Researcher: This site on a phosphopantetheine-binding protein sets acidic loops beside helices with exposed hydrophobic side chains, so an antibody must satisfy charges and backbone polar groups while covering a greasy surface.

The target sequence is: MSLVDEVSALWGEYLDGCEVGADDDFFALGGNSLIGIQIIDRVSQDYGVELSVRAFYLAQTPARVAELIARGRALP

The starting Fv is: VH: QVQLVQSGAEVKKPGSSVKVSCKASGYTKPGYQFHWVRQAPGQGLEWMGWIIPKNGKTQYNEKFKGRVTITADKSTSTAYMELSSLRSEDTAVYYCARIEYLNFYWGQGTTVTVSS VL: DIQMTQSPSSLSASVGDRVTITCKASQNIDIVLAWYQQKPGKAPKSLISSASTLQSGVPSRFSGSGSGTDFTLTISSLQPEDFATYFCQQLGMDSQTFGQGTKVEIK

A model of the two together, with the target as the first chain:
């Protein structure tokens, strides 16, 4: 399962089981700042990567969030 | 780019109800929110609520205290807003909108006039 | 609910002027703010998303800045088609709130 698929599934957990595509916009799907903070915390727990709130909001999609996670994992 | 087309202008009496429709065309996403916003003459924009057509989930501005009902028909890509117990201060242009990339994409607006 | 306060409520300006409009949020909204232009009888038109991201087709004389609670829309050299009302909007919470608007008029 790709990292993008994992992030999409993670989003679905917080968006009432909504089926989430790789390029679906977080806020359009019913995301908000509170849900965003919860997802950032889960990313820290699951991947050891600390996303800033701004980076998360600007990424907006599972594909772009997956890029941020992959980039963060590559750092020592 | 989604295009939103709303139903035509309405003239209503106080105490009645109005139901405005908003049809999405082009690229549509049933999991994406439709929002309703109104603007009284010479006034600012006032958010009324949203719906996710795919699952029917809604949120409303408490100001309307159960007078607003937002529904959707995902088979026709159409959202509806019904406002009941109309008062003269409900005279406004009613807009539907879709949110994408932290921005609203607006319908053309529907004028609702409430007069005796 | 987050209150959005715009200033000024209106201003008069001439073609070529630099125009600055501010928007203040009652609490931190990071960059989750949009700017719109509205002409009489028309729906709002998107100008700026995420506080500073210029929307496609919007002239480069428009710019947005700010984060947290204080935001600014700037028109570097006002053009005849820019006389309109401008609104900010916070989009970070389930409820949405708009600034009351700033009307830019011909001096």
């Amino acid at each position: 399962m790709s990292l993008v698929d994992e992030v999409s599934a993670l989003w679905g957990e917080y968006l009432d089981g909504c089926e989430v595509g790789a390029d679906d916009d977080f806020f359009a799907l019913g995301g908000n700042s509170l849900i965003g903070i919860q997802i950032i915390d889960r990313v820290s727990q699951d991947y050891g990567v600390e996303l800033s709130v701004r980076a998360f909001y600007l990424a907006q999609t599972p594909a772009r969030v997956a890029e941020l996670i992959a980039r963060g994992r590559a750092l020592p | 780019q989604v295009q939103l087309v709303q139903s035509g202008a309405e003239v209503k009496k106080p105490g009645s109800s109005v139901k405005v429709s908003c049809k999405a065309s082009g690229y549509t996403k049933p999991g994406y929110q439709f929002h309703w916003v109104r603007q009284a003459p010479g006034q600012g924009l006032e958010w009324m609520g949203w719906i996710i057509p795919k699952n029917g989930k809604t949120q409303y501005n408490e100001k309307f205290k159960g007078r607003v009902t937002i529904t959707a028909d995902k088979s026709t890509s159409t959202a509806y807003m019904e406002l009941s117990s109309l008062r003269s201060e409900d005279t406004a242009v009613y807009y539907c909108a879709r949110i994408e990339y932290l921005n609203f994409y607006w319908g053309q607006g529907t004028t609702v006039t409430v007069s005796s | 609910d987050i209150q959005m306060t715009q200033s000024p409520s209106s201003l008069s300006a001439s073609v070529g002027d630099r125009v600055t409009i501010t928007c203040k949020a009652s609490q931190n909204i990071d960059i989750v703010l949009a700017w719109y232009q509205q002409k009489p009888g028309k729906a709002p038109k998107s100008l700026i998303s995420s506080a500073s991201t210029l929307q496609s087709g919007v002239p480069s004389r428009f710019s947005g800045s700010g984060s947290g609670t204080d935001f600014t829309l700037t028109i570097s050299s006002l053009q005849p088609e820019d006389f309109a009302t401008y609104f900010c909007q916070q989009l970070g919470m389930d409820s949405q709130t708009f600034g009351q608007g700033t009307k830019v008029e011909i001096k």

Numbering runs sequentially along each chain, with HC for heavy and LC for light. How do the partners meet?

Modeller: All structures and outcomes here come from computation, not experiment. HC K29 and HC K57 form salt bridges with target D24 and D16, respectively. HC Y32 lies across target D25, A28 and L29, while HC I99 and HC L102 cover target F27. The LC meets target N32, S33, R54, Y57 and L58. This design is our first incumbent.

Researcher: What happens with HC I99L and LC I31G?

Modeller: Predicted affinity holds level, so the incumbent stays. HC L99 keeps target F27 and adds A28. Glycine at LC 31 gives up most of the packing against target R54 and L58, while LC D30 gains a backbone hydrogen bond with target R54. Gains and losses may cancel.

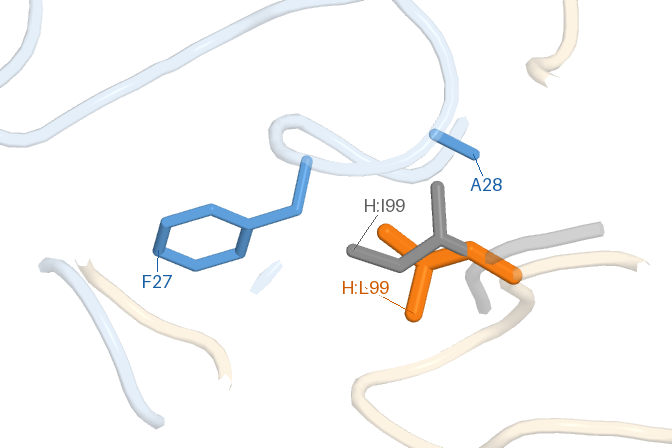
HC I99L beside target F27 and A28, with the old side chain gray, the new one orange and target residues blue. Here and below, any dashes link polar atoms that lie close in one sampled model; the discussion ignores those that don't recur across predictions.

Researcher: And HC I99A/L102F?

Modeller: Predicted affinity falls. Both original CDR-H3 residues rest against target F27, and the variant has no reliable pose. Shrinking one while enlarging the other may spoil the fit around that ring, but their effects cannot be separated.

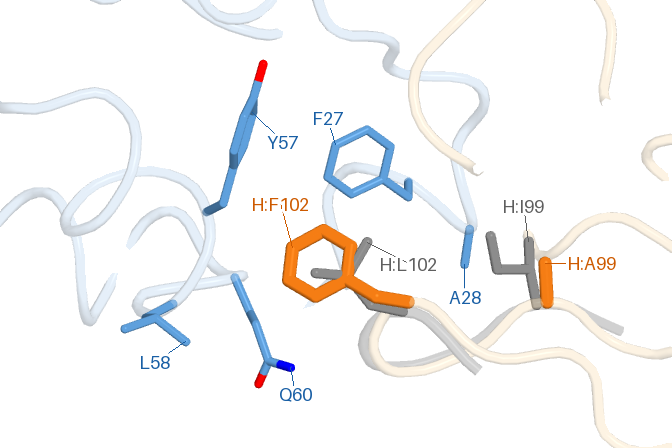
HC I99A/L102F with target F27, A28 and Y57.

Researcher: What about HC K54L with LC D94H?

Modeller: The pair lowers predicted affinity. In the incumbent, HC K54 only grazes target E19, and LC D94 hydrogen-bonds to target N32. The new contacts are uncertain, though losing that bond or a positive charge near an acidic loop could be costly.

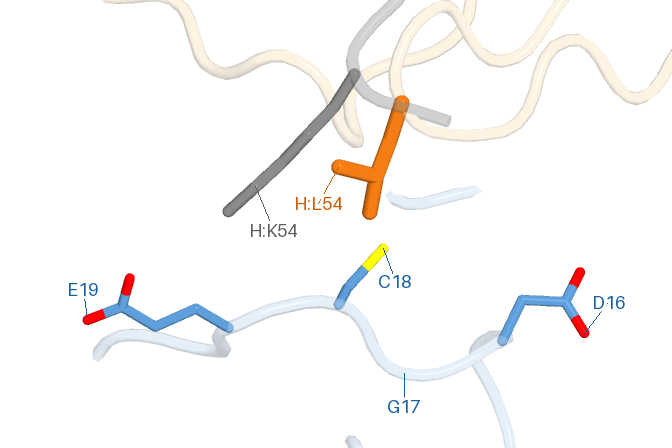
HC K54L near target D16, C18 and E19.

Researcher: How does HC Y101N do alone?

Modeller: Predicted affinity is essentially unchanged, and the mutation is not kept. Asparagine preserves the backbone hydrogen bond to target D25 and adds contact with target Q60. A bond made through the main chain apparently has no need of the aromatic ring.

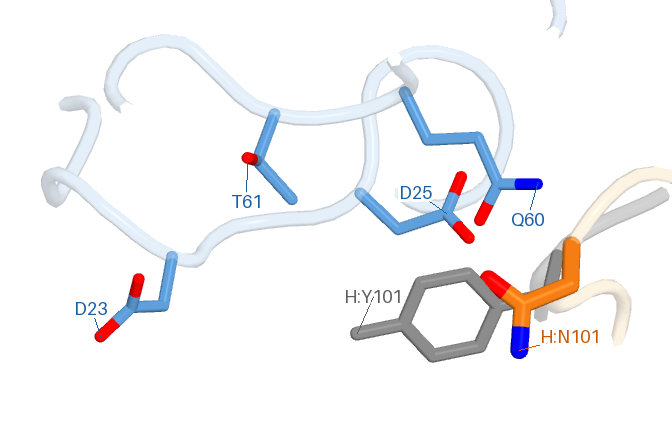
HC Y101N beside target D25 and Q60.

Researcher: What does HC Y32V/Y101L do?

Modeller: Predicted affinity falls sharply. HC Y32 normally hydrogen-bonds to the target D25 backbone and covers target A28 and L29, a reach valine probably cannot match. Since HC 101 tolerates asparagine, HC Y32V is the likelier cause, but there is no dependable pose and neither mutation is isolated.

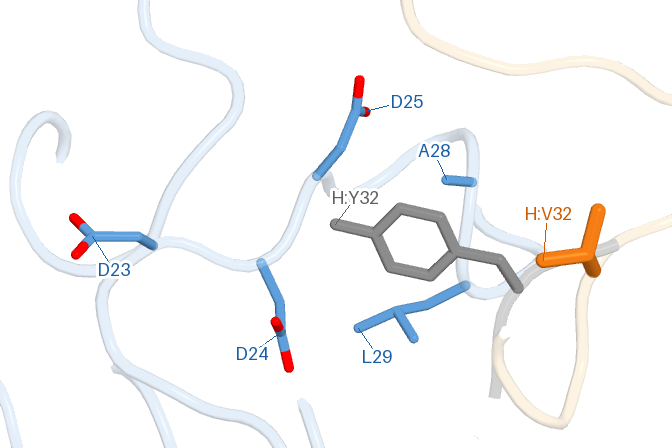
HC Y32V with target D25, A28 and L29.

Researcher: How about HC E100P with LC G92Y?

Modeller: There is no real shift in predicted affinity, so neither carries forward. HC 100 only brushes target D25 either way. Tyrosine at LC 92 retains glycine's backbone hydrogen bonds with target S33 and adds packing there, suggesting room for a side chain without an obvious reward.

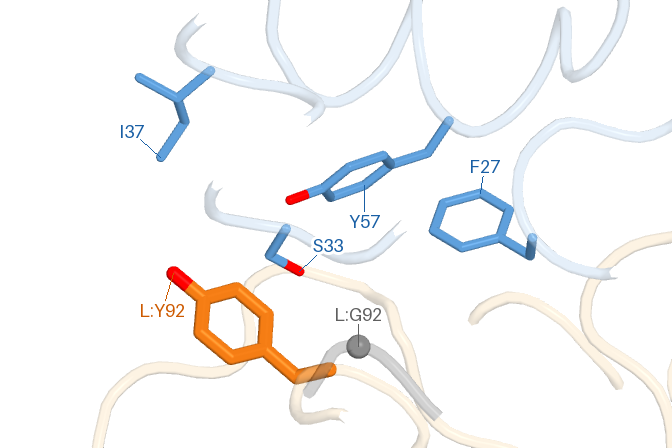
LC G92Y near target F27, S33 and Y57.

Researcher: And HC Y101F with LC D94F?

Modeller: Predicted affinity stays about the same, and the incumbent remains. HC F101 keeps the backbone bond to target D25 and picks up target Q60. LC F94 loses the hydrogen bond to target N32, so that bond seems dispensable, unless the added packing offsets its loss.

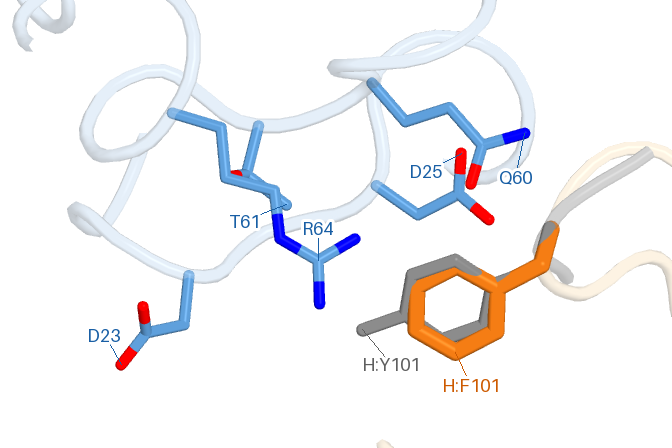
HC Y101F beside target D25, Q60 and R64.

Researcher: What comes of HC Y32R/K54D?

Modeller: A large fall in predicted affinity. The variant cannot be placed with confidence. It removes the tyrosine ring lying over target A28 and L29 and puts a negative charge near target E19. Either could hurt, although both trials that replace HC Y32 fare very badly.

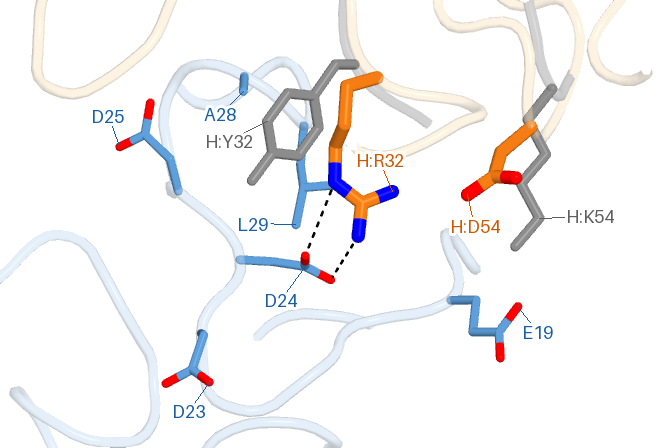
HC Y32R/K54D with target E19, D24, D25 and L29.

Researcher: What does HC L102W do by itself?

Modeller: Predicted affinity falls steeply, and here a single mutation is responsible. Leucine sits against target F27, whereas tryptophan yields no trustworthy pose. Both are hydrophobic, so I infer that shape matters, with the broad, rigid indole too large for this space.

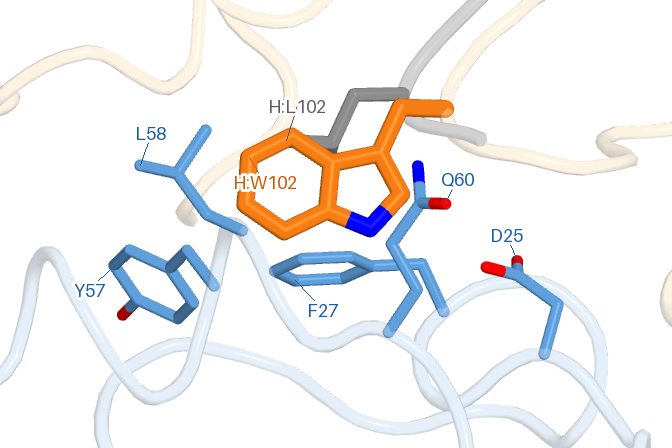
HC L102W near target F27, Y57 and Q60.

Researcher: And LC M93T/D94N, in CDR-L3?

Modeller: Predicted affinity drops. LC M93 lightly touches target N32, S33 and L34, and LC D94 bonds to target N32; where the replacements sit is unresolved. Since an earlier trial tolerates phenylalanine at LC 94, losing aspartate is an incomplete explanation, and the contacts offer no clear alternative.

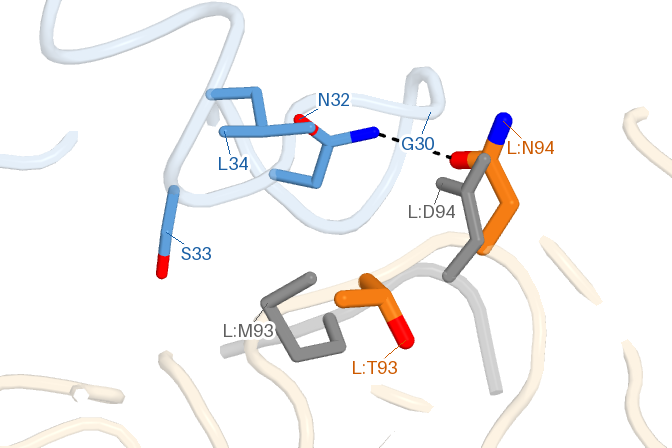
LC M93T/D94N beside target N32, S33 and L34.

Researcher: What about HC K54R with LC G92A?

Modeller: Predicted affinity rises, and this becomes the incumbent. Where lysine hardly reaches target E19, HC R54 hydrogen-bonds to its backbone, forms a salt bridge with target D24 and lies against target C18 and L29. HC K29 and HC Y32 also gain hydrogen bonds, to the target D23 backbone and target D24 respectively. LC A92 simply keeps the bonds to target S33. Arginine's broad, donor-rich guanidinium plausibly suits this acidic loop, though the pairing prevents giving it sole credit.

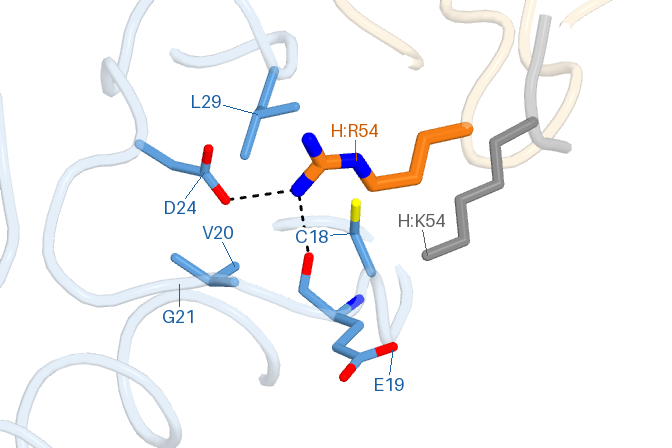
HC K54R with target C18, E19, D24 and L29.

Researcher: On that background, what does HC G31K do?

Modeller: It raises predicted affinity and is carried forward. Glycine merely skims target L29, while lysine reaches the target E19 backbone and forms a salt bridge with target D24. HC R54 gains a bond to the target L15 backbone. The new hydrogen bonds from HC K29 and HC Y32 disappear, as does HC I52's packing with target L29, but another long cation at this loop apparently outweighs those losses.

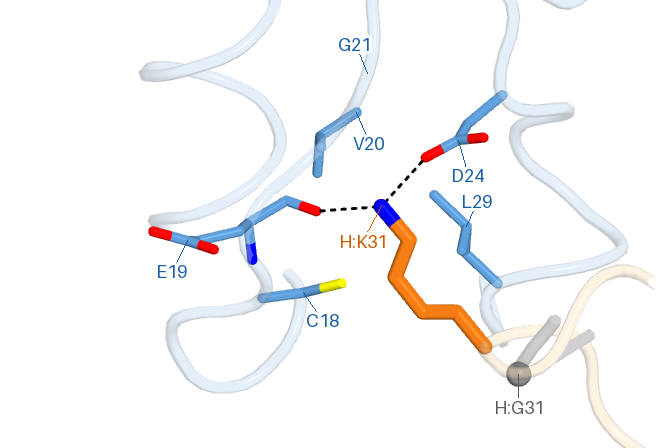
HC G31K near target E19, D24 and L29.

Researcher: How does HC Y101N fare alongside LC V32L?

Modeller: Predicted affinity rises, so both join the incumbent. HC N101 keeps the backbone bond to target D25 but loses the target Q60 contact that tyrosine makes in this background. LC L32, like valine, touches target F27 and Y57. Elsewhere, HC K31 gains target C18, LC D30 gains target Y57, and HC K29 loses its salt bridge. HC Y101N alone is neutral in the starting design, so leucine may help by filling the space better, though the backgrounds differ.

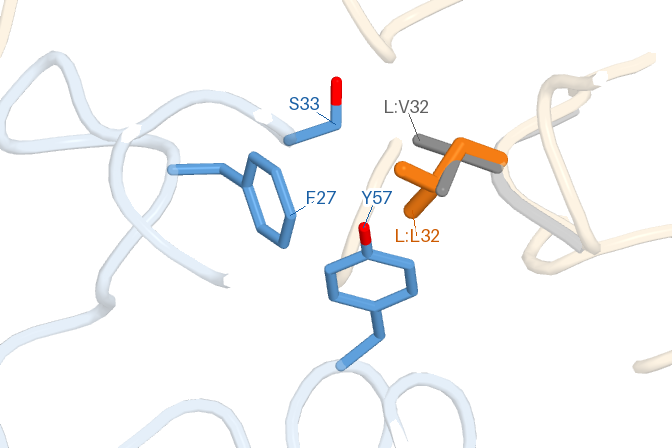
LC V32L beside target F27, S33 and Y57.

Researcher: What happens with HC N55W/L102W?

Modeller: Predicted affinity falls a long way, with no credible pose to inspect. HC N55 has only a glancing contact with target D16, while HC L102 covers target F27. The result echoes HC L102W alone, so crowding there could suffice, leaving the effect of HC N55W unknown.

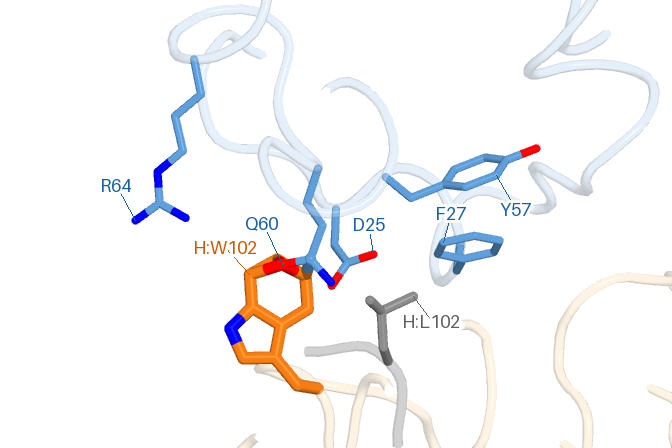
HC L102W with target D25, F27 and Y57.

Researcher: And HC N55S with LC L32Y?

Modeller: The fall in predicted affinity is large. HC S55 makes no consistent target contact. LC Y32 still meets target F27 and Y57, but LC D30 loses its salt bridge to target R54 and its packing with target Y57, and HC R54 leaves target C18. The bulkier ring may displace its neighbours, although serine could contribute.

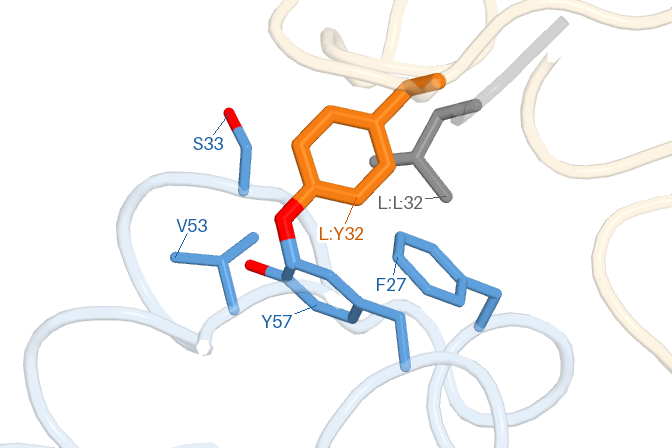
LC L32Y near target F27, V53 and Y57.

Researcher: What about HC K31R/N55H?

Modeller: Predicted affinity falls, and the incumbent stands. HC R31 keeps lysine's bonds to target E19 and D24 but loses its packing with target C18 and L29. HC 55 trades a faint contact with target D16 for one with C18, and HC K29 regains its salt bridge to target D24. The lost packing may matter more than that extra ion pair, though histidine cannot be excluded.

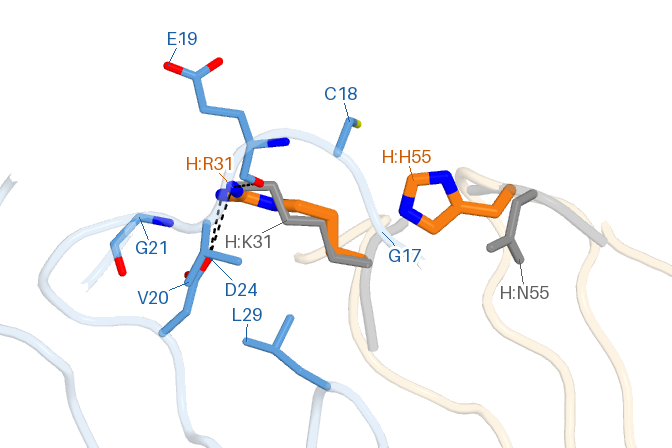
HC K31R/N55H with target C18, E19, D24 and L29.

Researcher: Which design is best overall?

Modeller: The one carrying HC G31K/K54R/Y101N and LC V32L/G92A. Its predicted affinity is far above the starting design's, with moderate confidence in the modelled interface.

Its sequence is: VH: QVQLVQSGAEVKKPGSSVKVSCKASGYTKPKYQFHWVRQAPGQGLEWMGWIIPRNGKTQYNEKFKGRVTITADKSTSTAYMELSSLRSEDTAVYYCARIENLNFYWGQGTTVTVSS VL: DIQMTQSPSSLSASVGDRVTITCKASQNIDILLAWYQQKPGKAPKSLISSASTLQSGVPSRFSGSGSGTDFTLTISSLQPEDFATYFCQQLAMDSQTFGQGTKVEIK

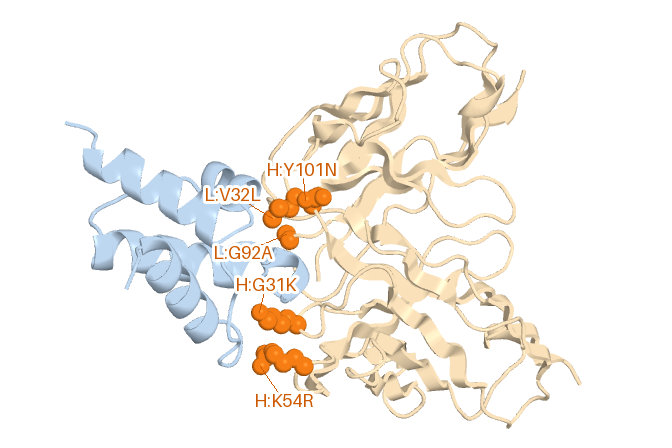
The whole final complex, with the target pale blue, the binder pale orange and side chains that differ from the start as orange spheres.

Researcher: So what does this target want from a binder?

Modeller: The predictions favor long, positive side chains along the acidic loop, especially ones that also pack and bond to backbone. HC K31 engages target C18, E19, D24 and L29, HC R54 ends up at target L15 and C18, and HC K57 pairs with target D16. Beside them, they favor keeping tyrosine at HC 32.

Around target F27 and Y57, they favor medium-sized aliphatic residues: isoleucine or leucine at HC 99, and leucine at HC 102 and LC 32. HC 101 and LC 92 bond through their backbones and accept varied side chains.

The clearest thing to avoid is tryptophan at HC 102. Paired mutations also argue against phenylalanine there, tyrosine at LC 32, replacing HC Y32 and removing the positive charge at HC 54. The modelled preference is for cations that reach the loop and aliphatic side chains that cover the aromatic patch without crowding it.